A helical minibinder against a Planctomycetota protein annotated as 4-oxalocrotonate

The binder covers a surface made largely of loops, where charged side chains lie among prolines and glycine. The target, annotated as 4-oxalocrotonate, may be one domain of a larger protein. All structures and effects on binding described here are computational predictions, not measurements.

Target sequence: MPLVRISMREGRPPAAVTAIGDAVHRALVEAAKAPADGKFQIVTEHGPDGLVHPPSYMGVPKSDAFVVVQITMNAGRTVEVKRALYAKIAELLEKDAGVRPGDVIISLVEVPQENWSWGGGEMTYVK

Starting binder: SDDDEEITIETIKRRFREFKRAFREAARRRDVEAARSLLRAFLRYLNRAAEELPDDPDALALIYMFWQDAHAMYRKFRESIRRQ

This is the structural model for those sequences.
Amino acid sequence: MPLVRISMREGRPPAAVTAIGDAVHRALVEAAKAPADGKFQIVTEHGPDGLVHPPSYMGVPKSDAFVVVQITMNAGRTVEVKRALYAKIAELLEKDAGVRPGDVIISLVEVPQENWSWGGGEMTYVK
Amino acid sequence: SDDDEEITIETIKRRFREFKRAFREAARRRDVEAARSLLRAFLRYLNRAAEELPDDPDALALIYMFWQDAHAMYRKFRESIRRQ
């Protein structure tokens, strides 16, 4: 089950913030086989000095509407699945939330199963 | 007071013009705290506008555009100060 951090500038309407989170979750379900009922998101709306970007990076311009998506998930997905996941996130963020694909930054952190505790202090995936 | 005002596309446009004028005045004085406060007040107004006009696609598009423009004004102001 992935844990997601989403960072954006403050002041989007609440419905727009919800649409961003829903788009990311839907992409994880569809492209990476995440459980539909396992939405764990930390959404942070940063004050005007709390989120910094260059004018462009790797040839892709950035605007003040940029969104950073950090995903922690279990290791084991192929490069092909990851490529499809990134493409699906950008697609759904544009379609459902109006975020330009060039403004979508994705960082994936893969971890072994023993690195999770989903409650009770238990190592949930390892018996 | 401003909290009693009926929100329309026209009031959204007027509030943006007022924000820009006040913001430019604060920026001329290099008053970072005033500029930040003005931005945050305008962002609160835009959120209220979105709540009161949730089914008006023209208003929502305008709100998003002004949100982007306001943040860009603040960012450019802060960049100008950091270069000195």

The covered surface comprises target R9 on a strand, the loop from E10 to P13, and loop residues P48, D49, H53, D64 and A65. The 84-residue binder meets it with helix 2 (contacts from positions 36 to 50) and helix 3 (64 to 78). Each candidate is made from, and compared with, the best design so far, called the parent. Substitutions are always in the binder.

Candidate 1. With R to Y at position 36, computed binding goes down sharply. In the parent, this helix 2 arginine rests on target P48 and forms a salt bridge with target D49. The candidate has no reliable docked structure, plausibly because neutral tyrosine cannot replace the charge pairing.

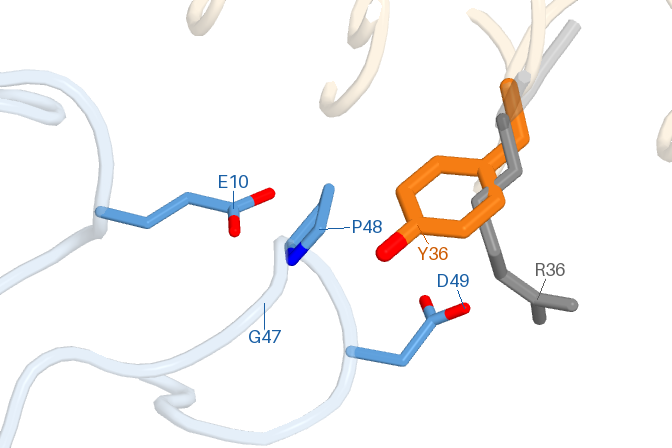
R to Y at position 36 near target E10, P48 and D49, with the old side chain gray, the new one orange and target residues blue. Here and below, any dashes link polar atoms that lie close in one sampled model; the text goes by what most predictions agree on, which may be fewer bonds.

Candidate 2. Four substitutions, E to R at position 51, D to G at 58, Q to V at 68 and H to N at 71, make binding much less likely by the model. Positions 51 and 58 have no persistent target contact in the parent. On helix 3, Q68 lies against target A65, while H71 touches target R9 and D64 and hydrogen-bonds to the E10 backbone. No dependable pose remains, and no single substitution can be blamed.

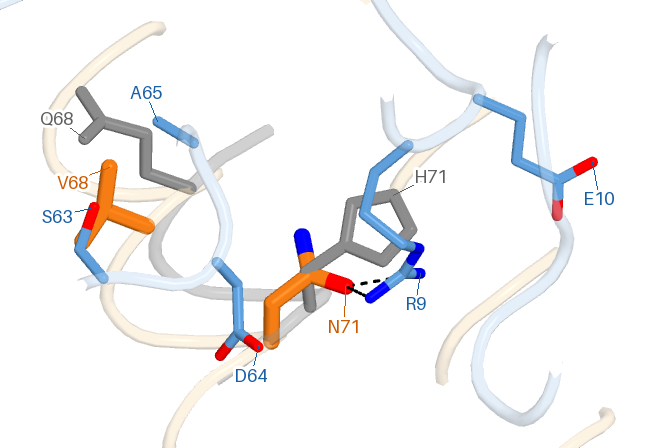
H to N at position 71 and Q to V at 68, with target R9, E10, D64 and A65.

Candidate 3. L to F at position 39 brings a large drop in computed binding. The helix 2 leucine sits against target P48, and with phenylalanine the model cannot place the binder confidently. Both side chains are hydrophobic, which suggests that the larger, rigid ring fits poorly here.

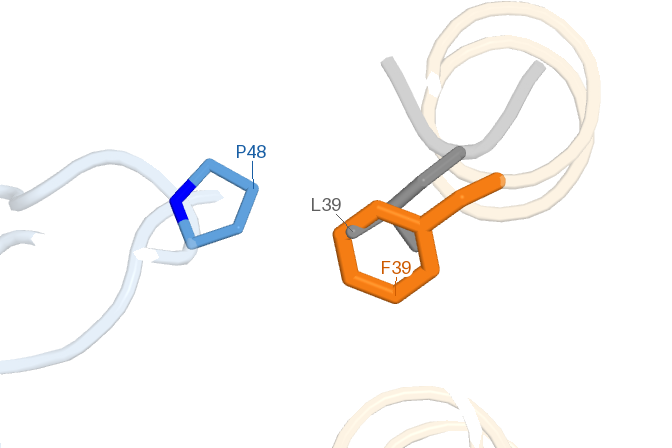
L to F at position 39, beside target P48.

Candidate 4. Combining L to E at position 39, L to Y at 43, Y to L at 64 and H to E at 71 sends computed binding far down. Besides the contacts of L39 and H71, this puts at stake L43's packing on target E10 and G11, and Y64's hydrogen bond to target R12. The docking becomes unreliable. Two new carboxylates near an acidic surface may contribute, but their effects are not isolated.

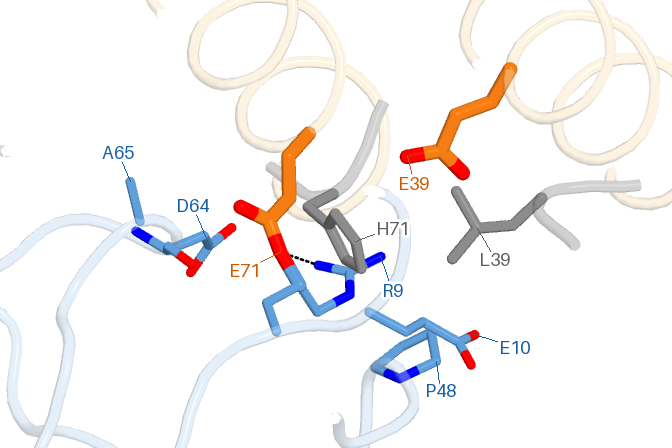
H to E at position 71 and L to E at 39, with target R9, E10, P48 and D64.

Candidate 5. With R to K at position 36, N to Q at 47, Y to L at 64 and Q to N at 68, computed binding goes up. K36 keeps the salt bridge to target D49, though not the P48 contact. Where N47 only grazes the target, the longer Q47 reaches G11 and hydrogen-bonds to the R12 backbone. L64 trades a hydrogen bond to target R12 for nonpolar contact with P13, and the shorter N68 draws back from target A65. Binder R40 shifts its packing from target E10 to P48, and binder L43 leaves G11. The gain belongs to the set as a whole, which becomes the parent.

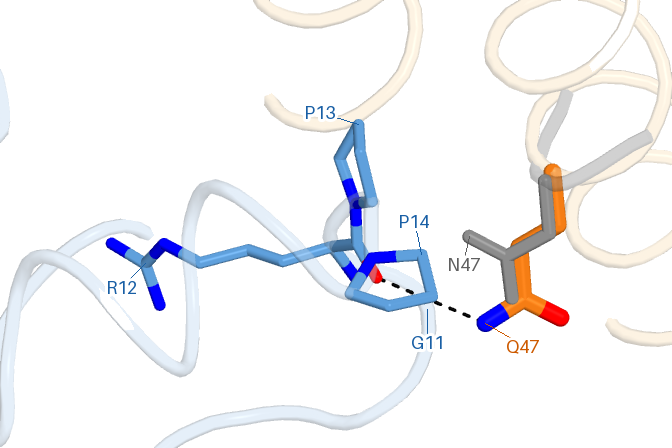
N to Q at position 47, with target G11, R12, P13 and P14.

Candidate 6. A to K at position 72 makes the design more likely to bind, by the model. Both residues only brush target D64 from helix 3, so direct contacts do not explain the gain, although a positive charge near that aspartate may help. The lysine is carried forward.

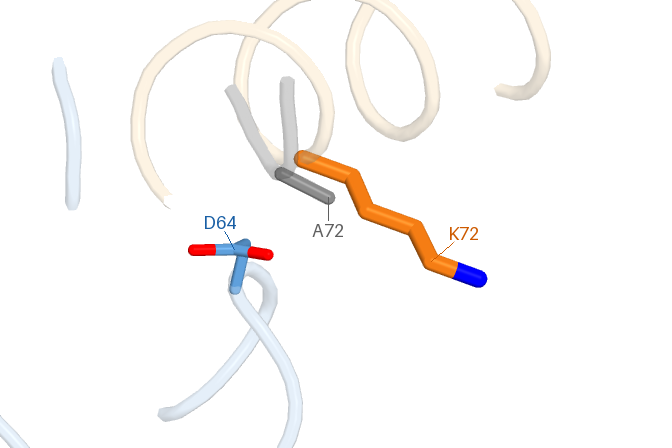
A to K at position 72, near target D64.

Candidate 7. For H to Y at position 71, computed binding goes down. Tyrosine keeps the histidine's contacts, including the hydrogen bond to the target E10 backbone, and adds target P48. Binder W67 gains a hydrogen bond to the target G11 backbone, but binder R75 loses target H53. The larger ring may disturb its neighbour more than the added contacts repay.

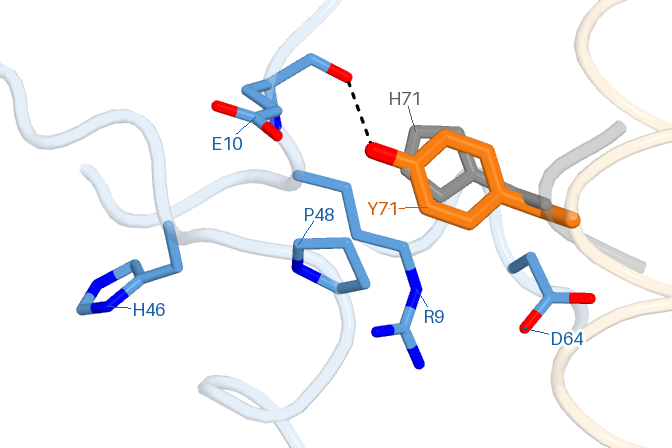
H to Y at position 71, with target R9, E10, P48 and D64.

Candidate 8. H to F at position 71 also lowers computed binding. Phenylalanine reaches target P48 but cannot hydrogen-bond to the E10 backbone, and binder R75 no longer packs against target H53 or D64. Since tyrosine keeps that bond and still falls short, ring size and the disturbance of R75 are the likelier shared explanation.

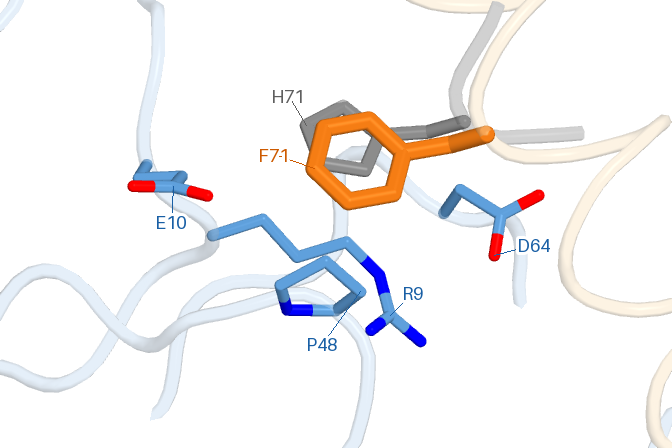
H to F at position 71, with target R9, E10, P48 and D64.

Candidate 9. R to K at position 40, A to V at 50, Y to R at 74 and R to Y at 78 together leave the design far less likely to bind, by the model. In the parent, R40 pairs with target E10 and A50 touches target P13. Y74 lies over target P48 and hydrogen-bonds to D49, with which R78 forms a salt bridge. No trustworthy pose emerges, so moving the arginine from 78 to 74 does not preserve the interface in this combination.

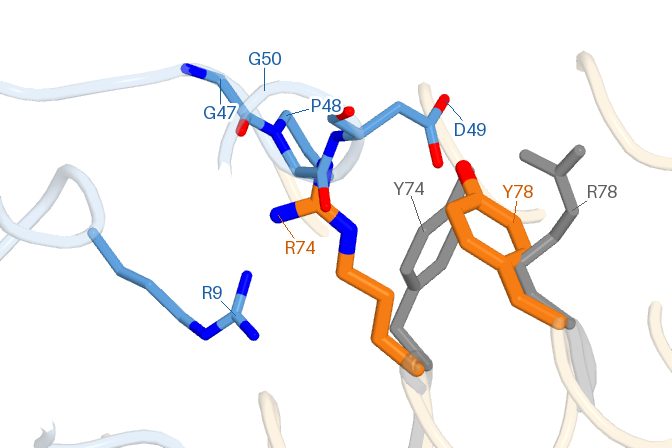
Y to R at position 74 and R to Y at 78, laid onto the parent's pose, with target R9, P48 and D49.

Candidate 10. After R to Q at position 78, computed binding goes down. The salt bridge from helix 3 to target D49 becomes a neutral hydrogen bond. The partner is unchanged, which suggests that the charge itself matters.

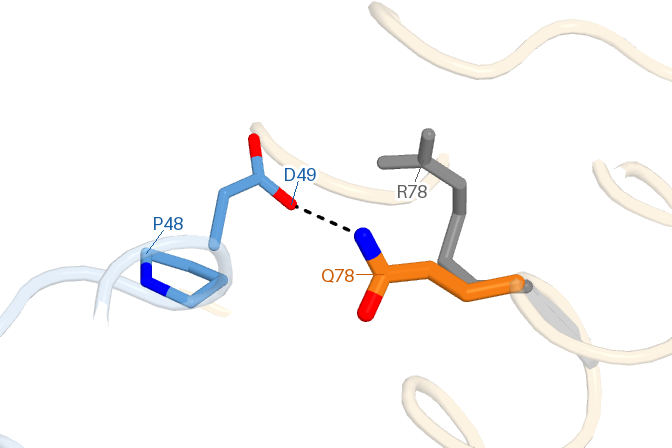
R to Q at position 78, with target P48 and D49.

Candidate 11. N to D at position 68 makes binding less likely by the model. Either residue makes only glancing contact with target D64 and A65. The two are nearly the same shape, so repulsion between the new carboxylate and target D64 is a reasonable inference.

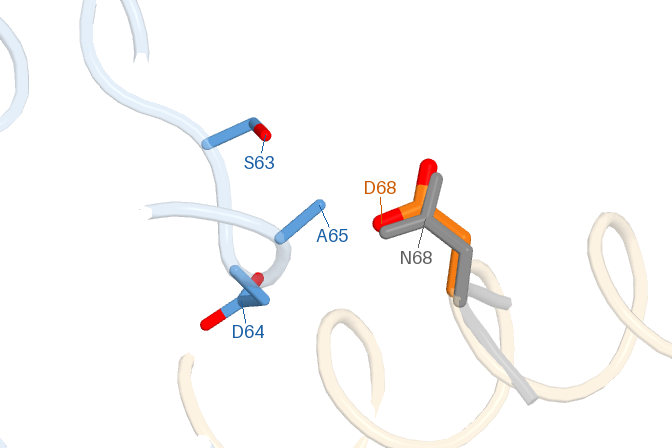
N to D at position 68, with target S63, D64 and A65.

Candidate 12. R to N at position 75 takes computed binding steeply down. This helix 3 arginine leans on target H53 and forms a salt bridge with target D64, despite lying close to the positive target R9. Asparagine still touches and hydrogen-bonds to D64, but lacks the charge and no longer reaches H53. Those losses apparently outweigh any relief from repulsion.

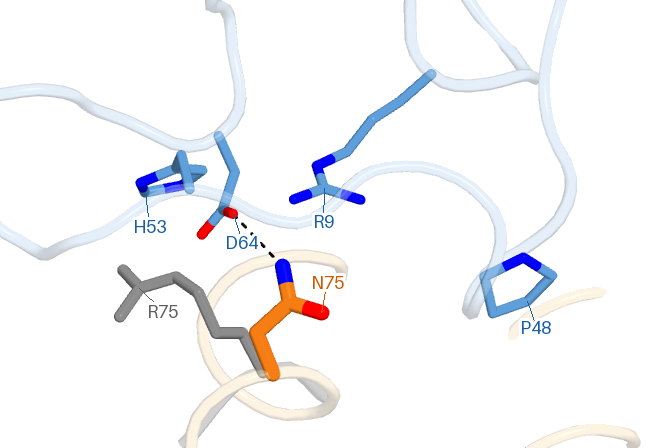
R to N at position 75, with target R9, H53 and D64.

Candidate 13. With K to E at position 36, the model finds binding much less likely. The parent's lysine touches target P48 and pairs with D49, whereas glutamate would bring like charges together, and no reliable complex is predicted. Together with the tyrosine result, this points to a need for positive charge here.

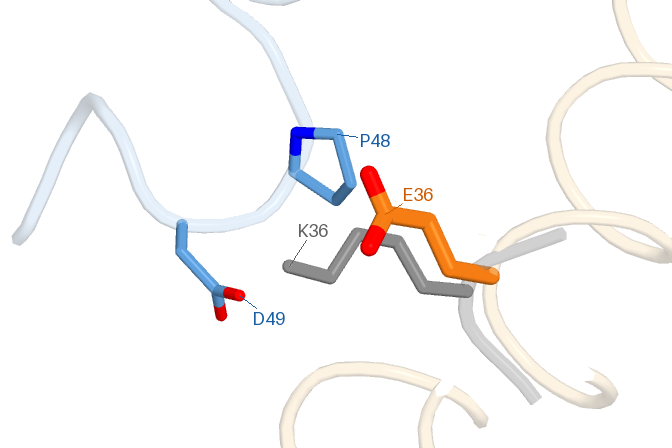
K to E at position 36, with target P48 and D49.

Candidate 14. On changing L to V at position 64, computed binding goes down. Leucine reaches from helix 3 to target P13, while valine holds no lasting target contact. Valine is probably too short, and its branched shape is also less suited to a helix.

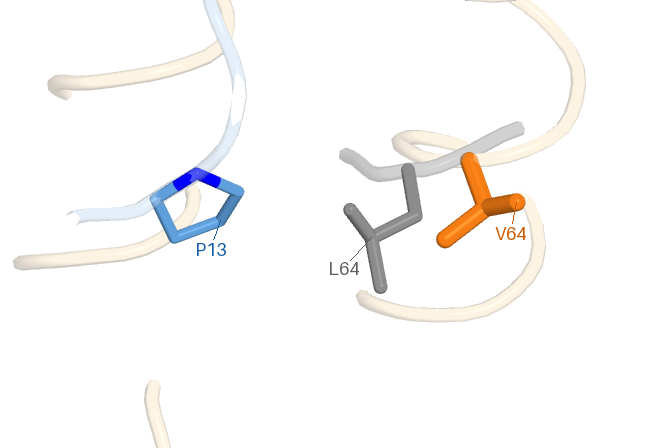
L to V at position 64, beside target P13.

Candidate 15. R to A at position 40, L to I at 43, A to L at 50 and H to R at 71 jointly cause a large fall in computed binding. All four parent residues contact the target loop from E10 to P13, and the candidate cannot be docked with confidence. Losing the salt bridge to target E10 and putting arginine near target R9 are both possible causes, neither tested alone.

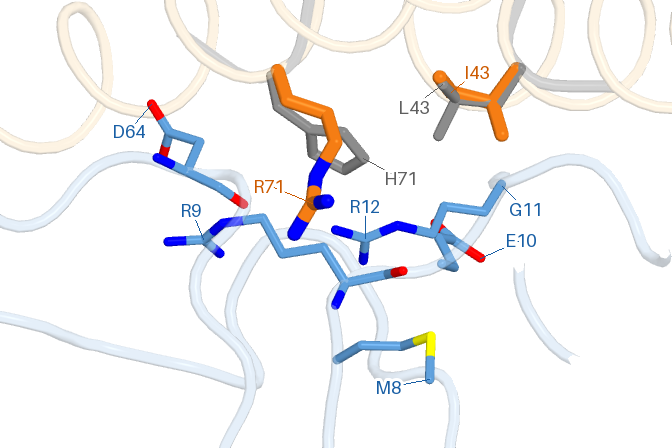
H to R at position 71 and L to I at 43, laid onto the parent's pose, with target R9, E10, G11 and D64.

Candidate 16. R to L at position 75 makes the design far less likely to bind, by the model. Leucine offers nonpolar bulk but cannot pair with target D64, and the pose becomes uncertain. As with asparagine, the missing charge and reach are the probable cause.

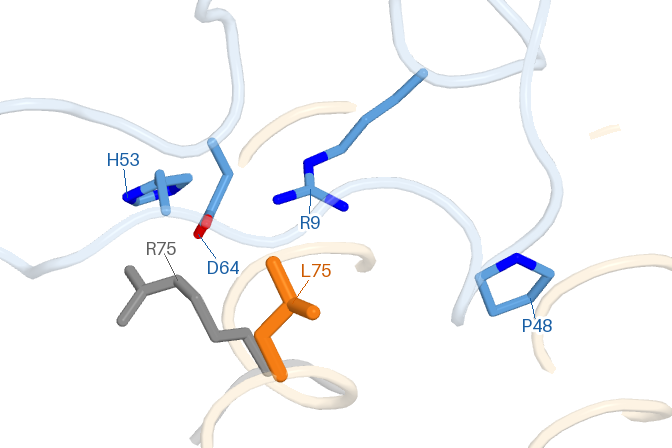
R to L at position 75, with target R9, H53 and D64.

Candidate 17. With W to H at position 67, computed binding goes up sharply. Histidine keeps this helix 3 position's hydrogen bond to the target E10 backbone and its packing on G11 and R12, but gives up R9 and A65. Binder R40 returns from target P48 to E10, L43 regains target G11, and N68 gains a hydrogen bond to the target D64 backbone. Binder L64 loses target P13, and H71 loses target D64. The smaller ring may let both helices settle better against the loops. This substitution is kept.

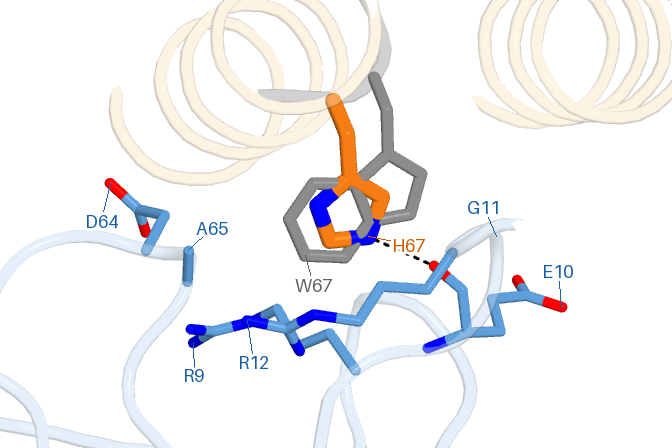
W to H at position 67, with target R9, E10, G11, R12, D64 and A65.

Candidate 17 is the best design overall, with a confidently modelled interface and predicted binding far above that of the start. It carries K36, Q47, L64, H67, N68 and K72.

Final binder: SDDDEEITIETIKRRFREFKRAFREAARRRDVEAAKSLLRAFLRYLQRAAEELPDDPDALALILMFHNDAHKMYRKFRESIRRQ

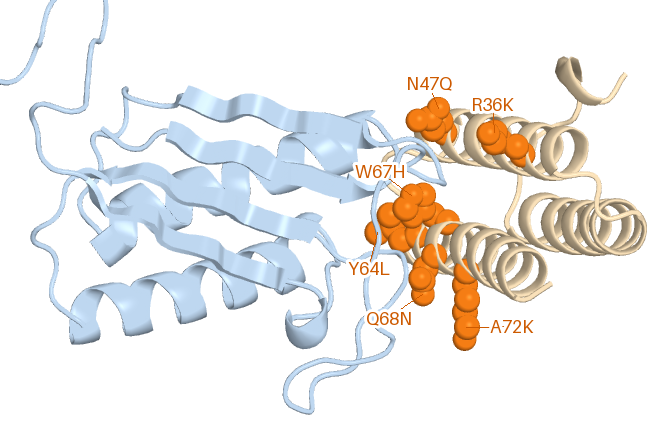
The final complex, with the target pale blue, the binder pale orange and side chains that differ from the start as orange spheres.

The predictions favor long, positive side chains facing the target's acids: binder K36 and R78 at D49, and R75 at D64. They also favor lysine at 72, and the final design retains R40 against target E10. At binder positions 67 and 71 they prefer histidine, which hydrogen-bonds to the target E10 backbone with a compact ring. Binder Q47 and N68 add amide hydrogen bonds to the target backbone, although their benefit is not isolated.

Nonpolar packing comes from binder L39 and Y74 on target P48, L43 on target E10 and G11, and A50 and I63 on target P13. Leucine is preferred to valine at binder position 64, though its contact does not persist in the final model. The predictions argue against larger aromatic rings at binder positions 39, 67 and 71, acids at 36 and 68, and loss of positive charge at 36, 75 or 78.